# Designing a minibinder for bacterial large ribosomal subunit protein uL22

Target sequence: METKAVAKYIRISPRKARRAVDMIRGRQVEDALTILKFSPLGAARPVAKVVASAAANAEKNLHIKPESLYVSEAFANEGPTLKRFRPRAYGRASRINKRTSHITVVVAEREEG

Starting binder sequence: SNEEEAEEILEDLEEMEEDFEEPVEYYKEQYEEASPKDKELVLSSYNIMVKVYEKEYKELMEELEEVQ

Modelled complex:
């Protein structure tokens, strides 16, 4: 049984967000949250929130204990790029291209072993 | 074009190398300040981050080879 959570329009580039999700893919939820807690990556907090949301959904809706959950899938897709909406004076461009990401985390129940 | 693609990959490699420096210093400070129990967790998190950066570097180098 699997449950997912998605955070859309996170103002972090997909490459940087992928670094954070790659740290936790395949890990037990408790371990994933600990890894992200100590991580300085800018995407660590948004990814941790998505992991916690997926785990809370599994606990609330499927009655699965959090210690039985692991990250079965984790990925970041490209969202819209925030572009300049008006020219600066004299046609000069500015730093206004901000990439965004959609972060998805899927948690699944581990089999007892 | 292949030339434009290669330039983008080289820029990504440069950015990745620059992005790696600050996290390393952060983990060093966390490790020095952490309790004995947390030192193991900090080190574990650091080693995982290093592996993620190594994977990204390898993937970018493979992409560069395909374009050249």
């Amino acid at each position: 049984m699997e449950t997912k959570a998605v955070a859309k329009y996170i103002r972090i580039s997909p490459r940087k967000a992928r670094r954070a999700v790659d740290m936790i893919r395949g890990r037990q939820v408790e371990d994933a949250l600990t890894i992200l807690k100590f991580s300085p990556l800018g995407a660590a907090r948004p990814v941790a929130k998505v992991v916690a949301s997926a785990a809370a959904n599994a606990e609330k809706n499927l009655h699965i204990k959090p210690e039985s959950l692991y990250v079965s899938e984790a990925f970041a897709n490209e969202g819209p790029t925030l572009k300049r909406f008006r020219p600066r004076a004299y046609g000069r461009a500015s730093r206004i291209n901000k990439r965004t990401s959609h972060i998805t985390v899927v948690v699944a129940e581990r089999e007892e072993g | 074009s292949n030339e434009e693609e290669a330039e983008e990959i080289l820029e990504d490699l440069e950015e990745m190398e620059e992005d790696f420096e600050e996290p390393v210093e952060y983990y060093k400070e966390q490790y020095e300040e952490a309790s004995p129990k947390d030192k193991e967790l900090v080190l574990s998190s650091y080693n995982i981050m290093v592996k993620v950066y190594e994977k990204e570097y390898k993937e970018l180098m493979e992409e560069l080879e395909e374009v050249q």

All structures and binding outcomes described here are computed predictions rather than measurements.

## Step 1: D to N at position 12, L to K at position 41

Given these two swaps, binding is expected to improve, and the variant becomes the working design. In the binder's first helix, N12 still rests against target R15 but gives up the salt bridge that D12 made. In the second helix, K41 lies against target T34 and F38 as leucine did, which lysine's long hydrocarbon stem allows. The contacts do not explain the gain, and neither swap can be credited alone.

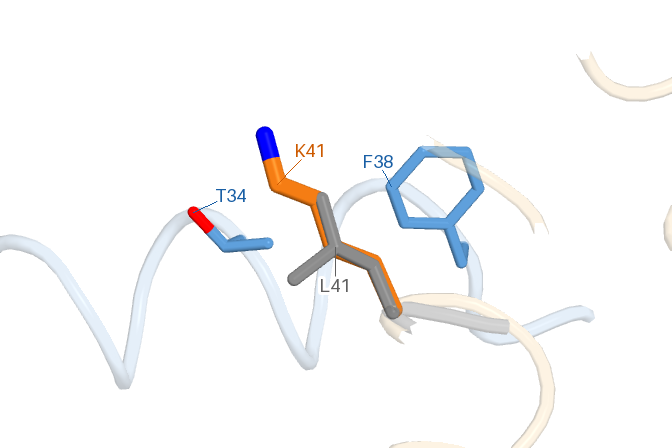
L to K at position 41 beside target T34 and F38, with the old side chain gray, the new one orange and target residues blue. Each close-up shows one of several predicted models, with close polar atoms joined by dashes; the text follows the consensus of the predictions, so the two can differ.

## Step 2: Y to H at position 27, I to M at position 48

Relative to the working design, this pair makes a much poorer predicted binder and is dropped. Binder Y27 covers the target's F38, S39 and P40 loop. The smaller histidine packs only against P40, though it hydrogen-bonds to the F38 backbone. M48 meets target M23, R27 and I35 just as isoleucine does, but neighboring binder M49 shifts from target M23 to target L41. Reduced loop coverage or a looser fit from the flexible methionine could be responsible.

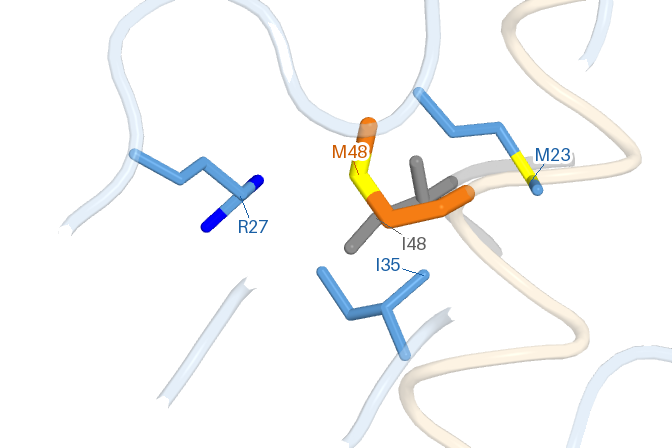
I to M at position 48, with target M23, R27 and I35.

## Step 3: E to R at position 15, K to Y at position 41, E to G at position 59

This variant's modelled binding is judged far worse, so the working design stays. Binder E15 only grazes target K16, and its replacement puts a positive charge near target R15, where repulsion is plausible. Y41 keeps the contacts with target T34 and F38. Position 59 has no steady partner before or after, although glycine can weaken a helix. Binder N12 also loses target R15, and Y27 loses part of its hold on the loop.

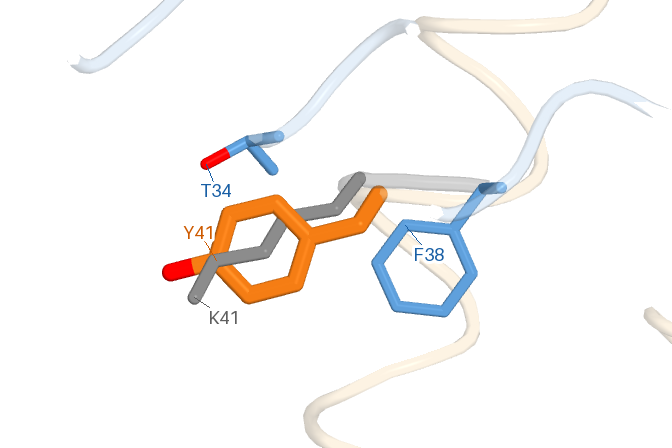
K to Y at position 41, with target T34 and F38.

## Step 4: V to M at position 42, E to D at position 56

With these swaps, the model expects diminished binding, and neither is kept. M42 touches target F38 as valine does, and D56 retains the salt bridges to target R15 and R19. Elsewhere, binder D19 stops packing against target R19 and gains a salt bridge to K16, while binder Y27 slips off F38 and S39. The cost may lie in this rearrangement.

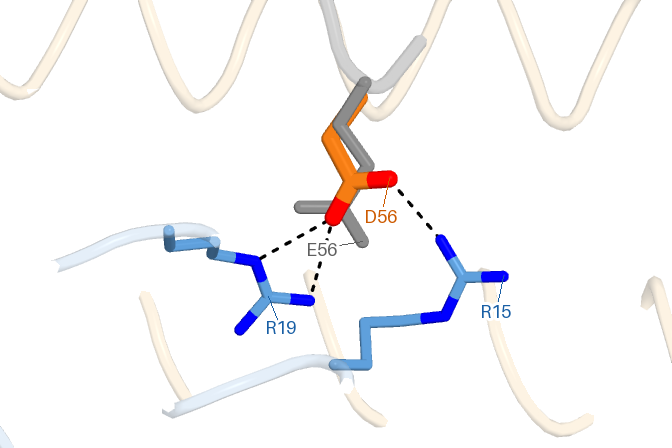
E to D at position 56, with target R15 and R19.

## Step 5: V to I at position 42

On its own, this swap makes a better predicted binder and joins the working design. Both side chains sit against target F38. Isoleucine keeps valine's branched shape and adds one carbon, so it probably fills the space beside the aromatic ring more snugly.

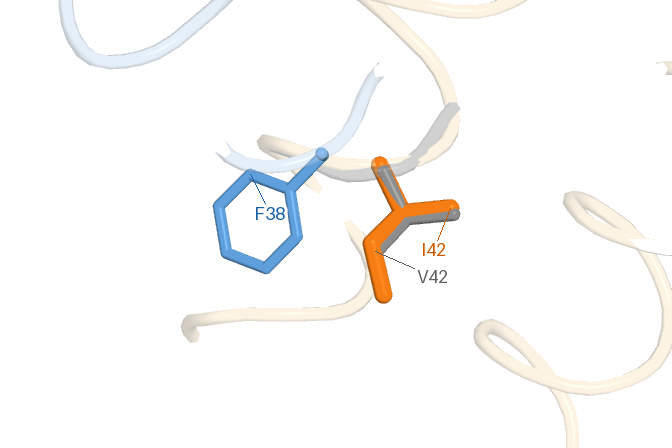
V to I at position 42, with target F38.

## Step 6: P to D at position 23, Y to W at position 26, K to E at position 55

Compared with the working design, this variant's predicted binding is better, and all three swaps carry forward. D23 stays against target P40. Where Y26 reached only P40, the broader W26 spans F38, S39 and P40. E55 has no steady partner, but the swap removes a positive charge near target R25.

Around the loop, binder Y27 trades its packing on F38 and S39 for a hydrogen bond to the F38 backbone. Binder S45 gains a bond to that backbone too, while Q30 loses one. Better loop coverage and reduced repulsion are both possible explanations.

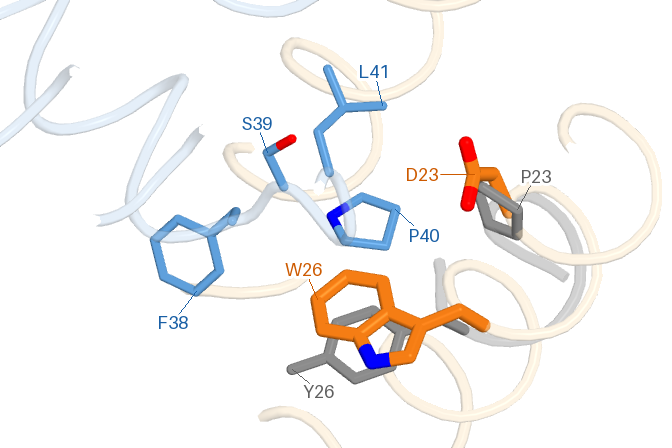
Y to W at position 26 and P to D at position 23, with target F38, S39, P40 and L41.

## Step 7: D to E at position 38, I to Q at position 48, M to A at position 49

Given these three swaps, expected binding falls sharply, and they are discarded. The model cannot place the variant reliably, so only the old contacts are known. Binder D38 lies against target F38, I48 against M23, R27 and I35, and M49 against M23. A polar glutamine and a small alanine would plausibly strip much of the nonpolar cover from target M23.

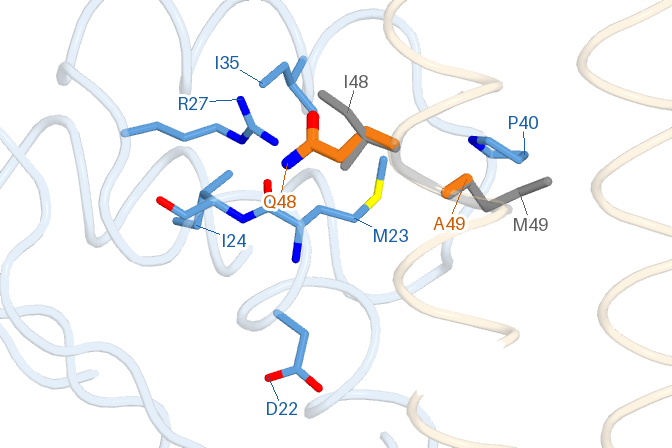
I to Q at position 48 and M to A at position 49, laid onto the earlier design's pose, with target D22, M23, I24, R27, I35 and P40.

## Step 8: I to Q at position 48

Alone, this swap makes a far poorer predicted binder and is also set aside. Again no dependable pose emerges, so this one change is enough to produce a loss like the previous step's. Target M23, I35 and the stem of R27 offer a greasy surface, where glutamine's amide would probably shed water without finding good hydrogen-bond partners.

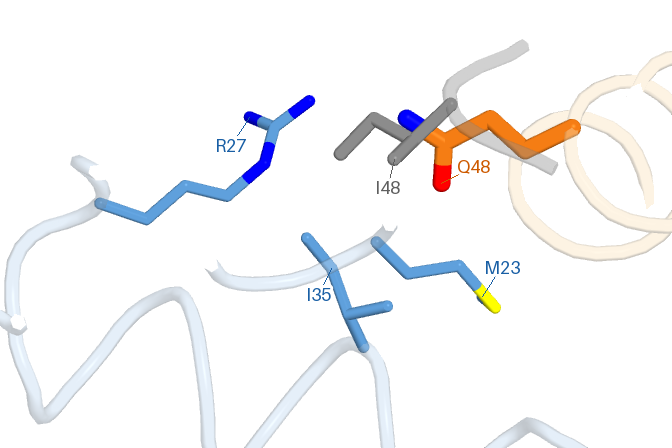
I to Q at position 48, with target M23, R27 and I35.

## Step 9: A to I at position 6, E to D at position 11, K to H at position 41

This variant's computed binding is judged about equivalent, and the working design stands. Binder positions 6 and 11 have no lasting contact with the target in either form. H41 takes over lysine's place against target T34 and F38, suggesting that a full positive charge is unnecessary there.

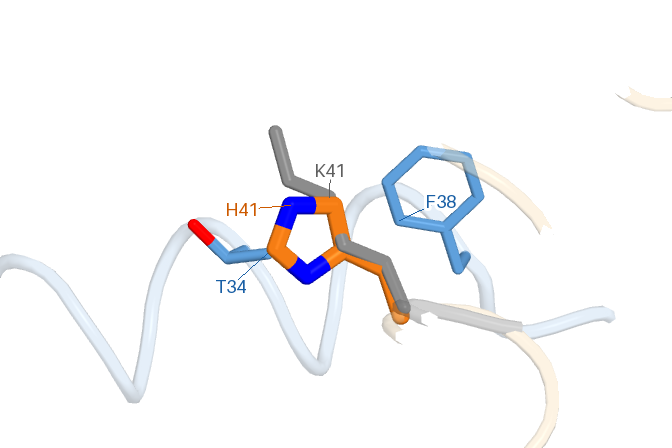
K to H at position 41, with target T34 and F38.

## Step 10: K to E at position 41, V to L at position 52, E to Q at position 59

With these swaps, the model expects greatly diminished binding, so none is adopted. The variant's placement is too uncertain to read contacts from. In the working design, V52 nestles among target R19, D22 and M23, where leucine might be crowded. Binder E59 now forms a salt bridge with target R18, which neutral glutamine cannot do. The charge reversal beside target T34 and F38 may also contribute.

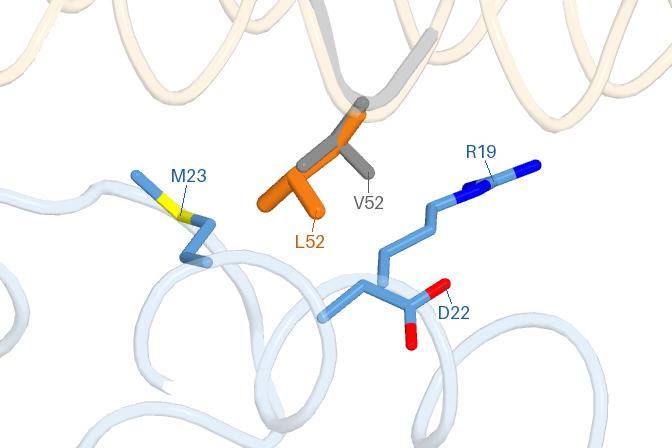
V to L at position 52, laid onto the earlier design's pose, with target R19, D22 and M23.

## Step 11: W to V at position 26

Relative to the working design, this swap makes a roughly equivalent predicted binder, and tryptophan stays. Valine reaches only target P40, and binder Y27 loses its backbone hydrogen bond. In possible compensation, binder S45 bonds to the target S39 backbone and M49 reaches P40. The large ring seems dispensable, which cautions against crediting it for the gain in step 6.

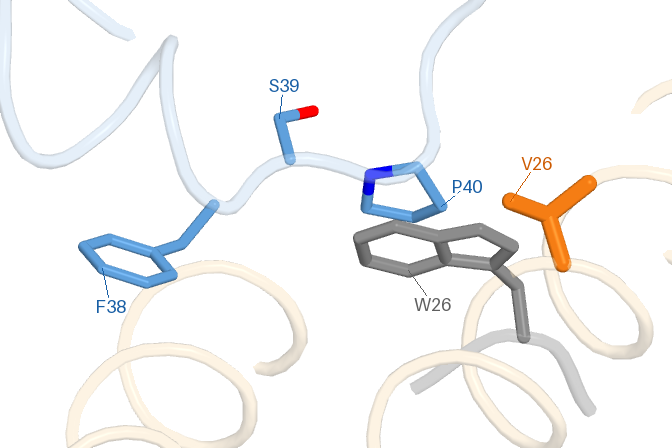
W to V at position 26, with target F38, S39 and P40.

## Step 12: E to D at position 56

This variant's predicted binding is judged worse, so glutamate remains. D56 still forms salt bridges with target R15 and R19, and binder L60 and E63 pick up R15. However, binder N12 loses R15, and D19 stops packing against R19, as it did in step 4. Aspartate is one carbon shorter and may keep its charge partners only by disturbing their other contacts.

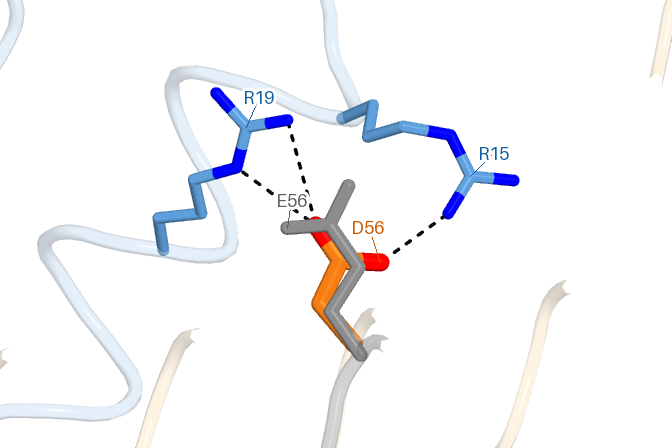
E to D at position 56, with target R15 and R19.

## Step 13: K to R at position 41, E to S at position 56, E to S at position 59

Given these swaps, expected binding is far weaker, and the variant is dropped. It has no trustworthy pose. Arginine preserves the charge beside target T34 and F38, but the serines remove the acids that pair with target R15, R18 and R19. Losing those salt bridges is the likeliest cause, though it is not isolated here.

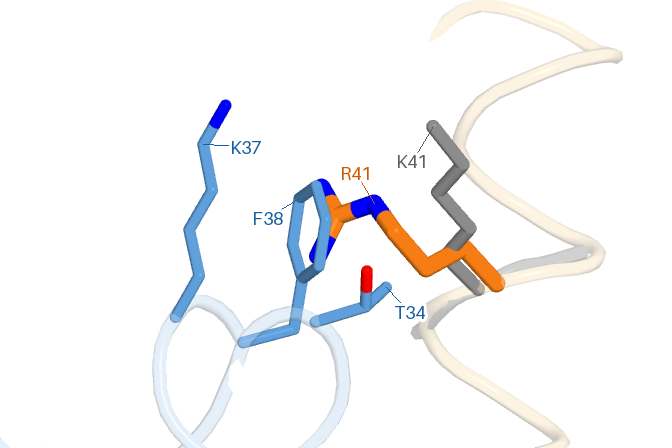
K to R at position 41, laid onto the earlier design's pose, with target T34, K37 and F38.

## Step 14: D to E at position 38, Y to W at position 53, L to I at position 60

Together these swaps make a much poorer predicted binder and are not retained. The model finds no convincing placement. Beforehand, binder D38 meets target F38, Y53 rests on R19, and L60 just brushes R15. Tryptophan may be too bulky beside R19, but E38 also appears in step 7 and cannot be ruled out.

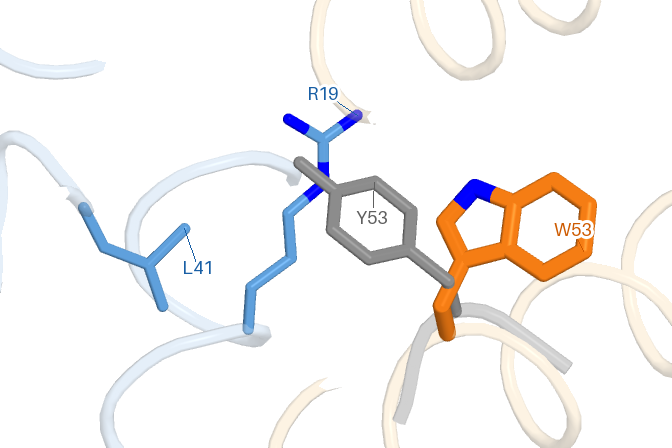
Y to W at position 53, laid onto the earlier design's pose, with target R19 and L41.

## Step 15: D to T at position 38

This variant's modelled binding is judged about the same, and aspartate stays. Threonine sits against target F38 as aspartate does, so the contact seems not to depend on a negative charge.

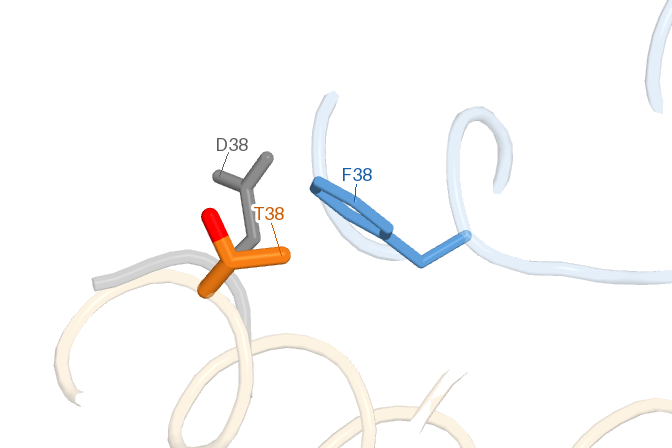
D to T at position 38, with target F38.

## Step 16: K to H at position 41, E to Q at position 63, E to K at position 65

With these swaps, the model expects essentially unaltered binding, leaving the working design in place. H41 again holds target T34 and F38. Binder positions 63 and 65 make no steady contact before or after, which probably explains why their charges matter little.

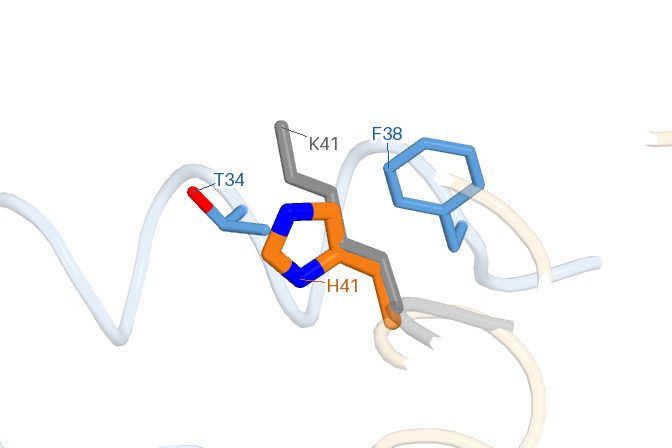
K to H at position 41, with target T34 and F38.

## Step 17: I to G at position 42, I to V at position 48

Relative to the working design, this pair makes a far poorer predicted binder and is discarded. G42 hardly reaches target F38, while V48 keeps M23 and I35 but loses R27. Binder W26 and Y27 also lose their hold on F38, although Y31 moves onto it. Both swaps remove nonpolar bulk, and glycine may additionally loosen the helix.

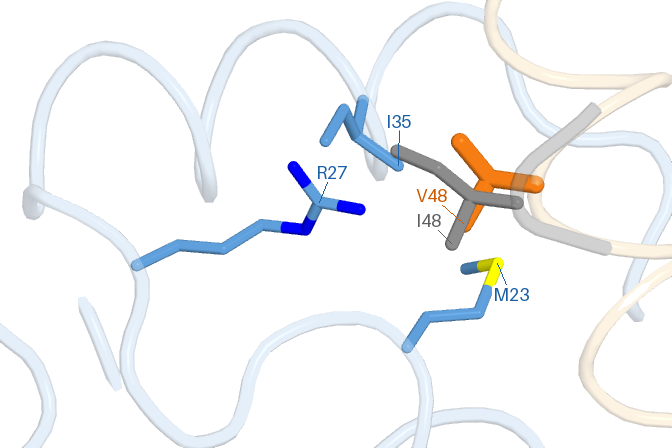
I to V at position 48, with target M23, R27 and I35.

## The final design

The best design is the one from step 6, carrying N12, D23, W26, K41, I42 and E55. Its predicted binding is far better than that of the starting design, and its interface is modelled with confidence.

Final binder sequence: SNEEEAEEILENLEEMEEDFEEDVEWYKEQYEEASPKDKEKILSSYNIMVKVYEEEYKELMEELEEVQ

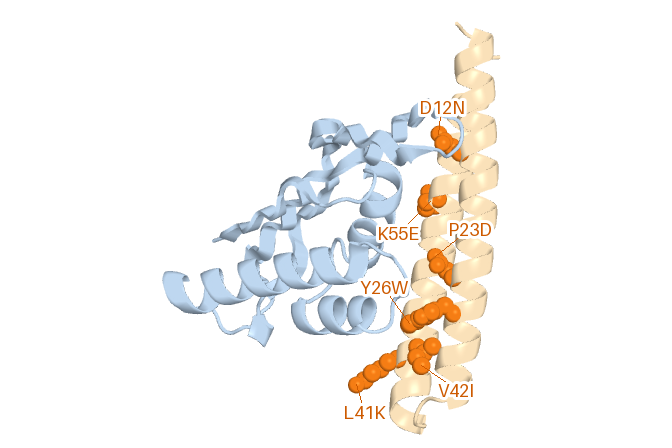
The final complex, with the target pale blue, the binder pale orange and side chains that differ from the start as orange spheres.

## What this target wants from a binder

The predictions favor branched nonpolar side chains in the second helix: isoleucine at position 48 against target M23, R27 and I35, and isoleucine at 42 against target F38. Binder M49, V52 and Y53 extend this packing toward target R19, though none was tested alone. At the target's F38 to P40 loop, the best design uses Y27 and S45 for backbone hydrogen bonds.

The target's basic patch of R15, K16, R18 and R19 appears to want acids at binder positions 15, 19, 56 and 59, with glutamate preferred over aspartate at 56. There is more freedom at position 26 (W or V), 38 (D or T) and 41 (K or H).

The clearest things to avoid are glutamine at position 48 and a shortened acid at 56. Combined swaps also argue, less firmly, against shrinking 42 and 48, enlarging 52 or 53, and neutralizing or reversing the acids that face the basic patch.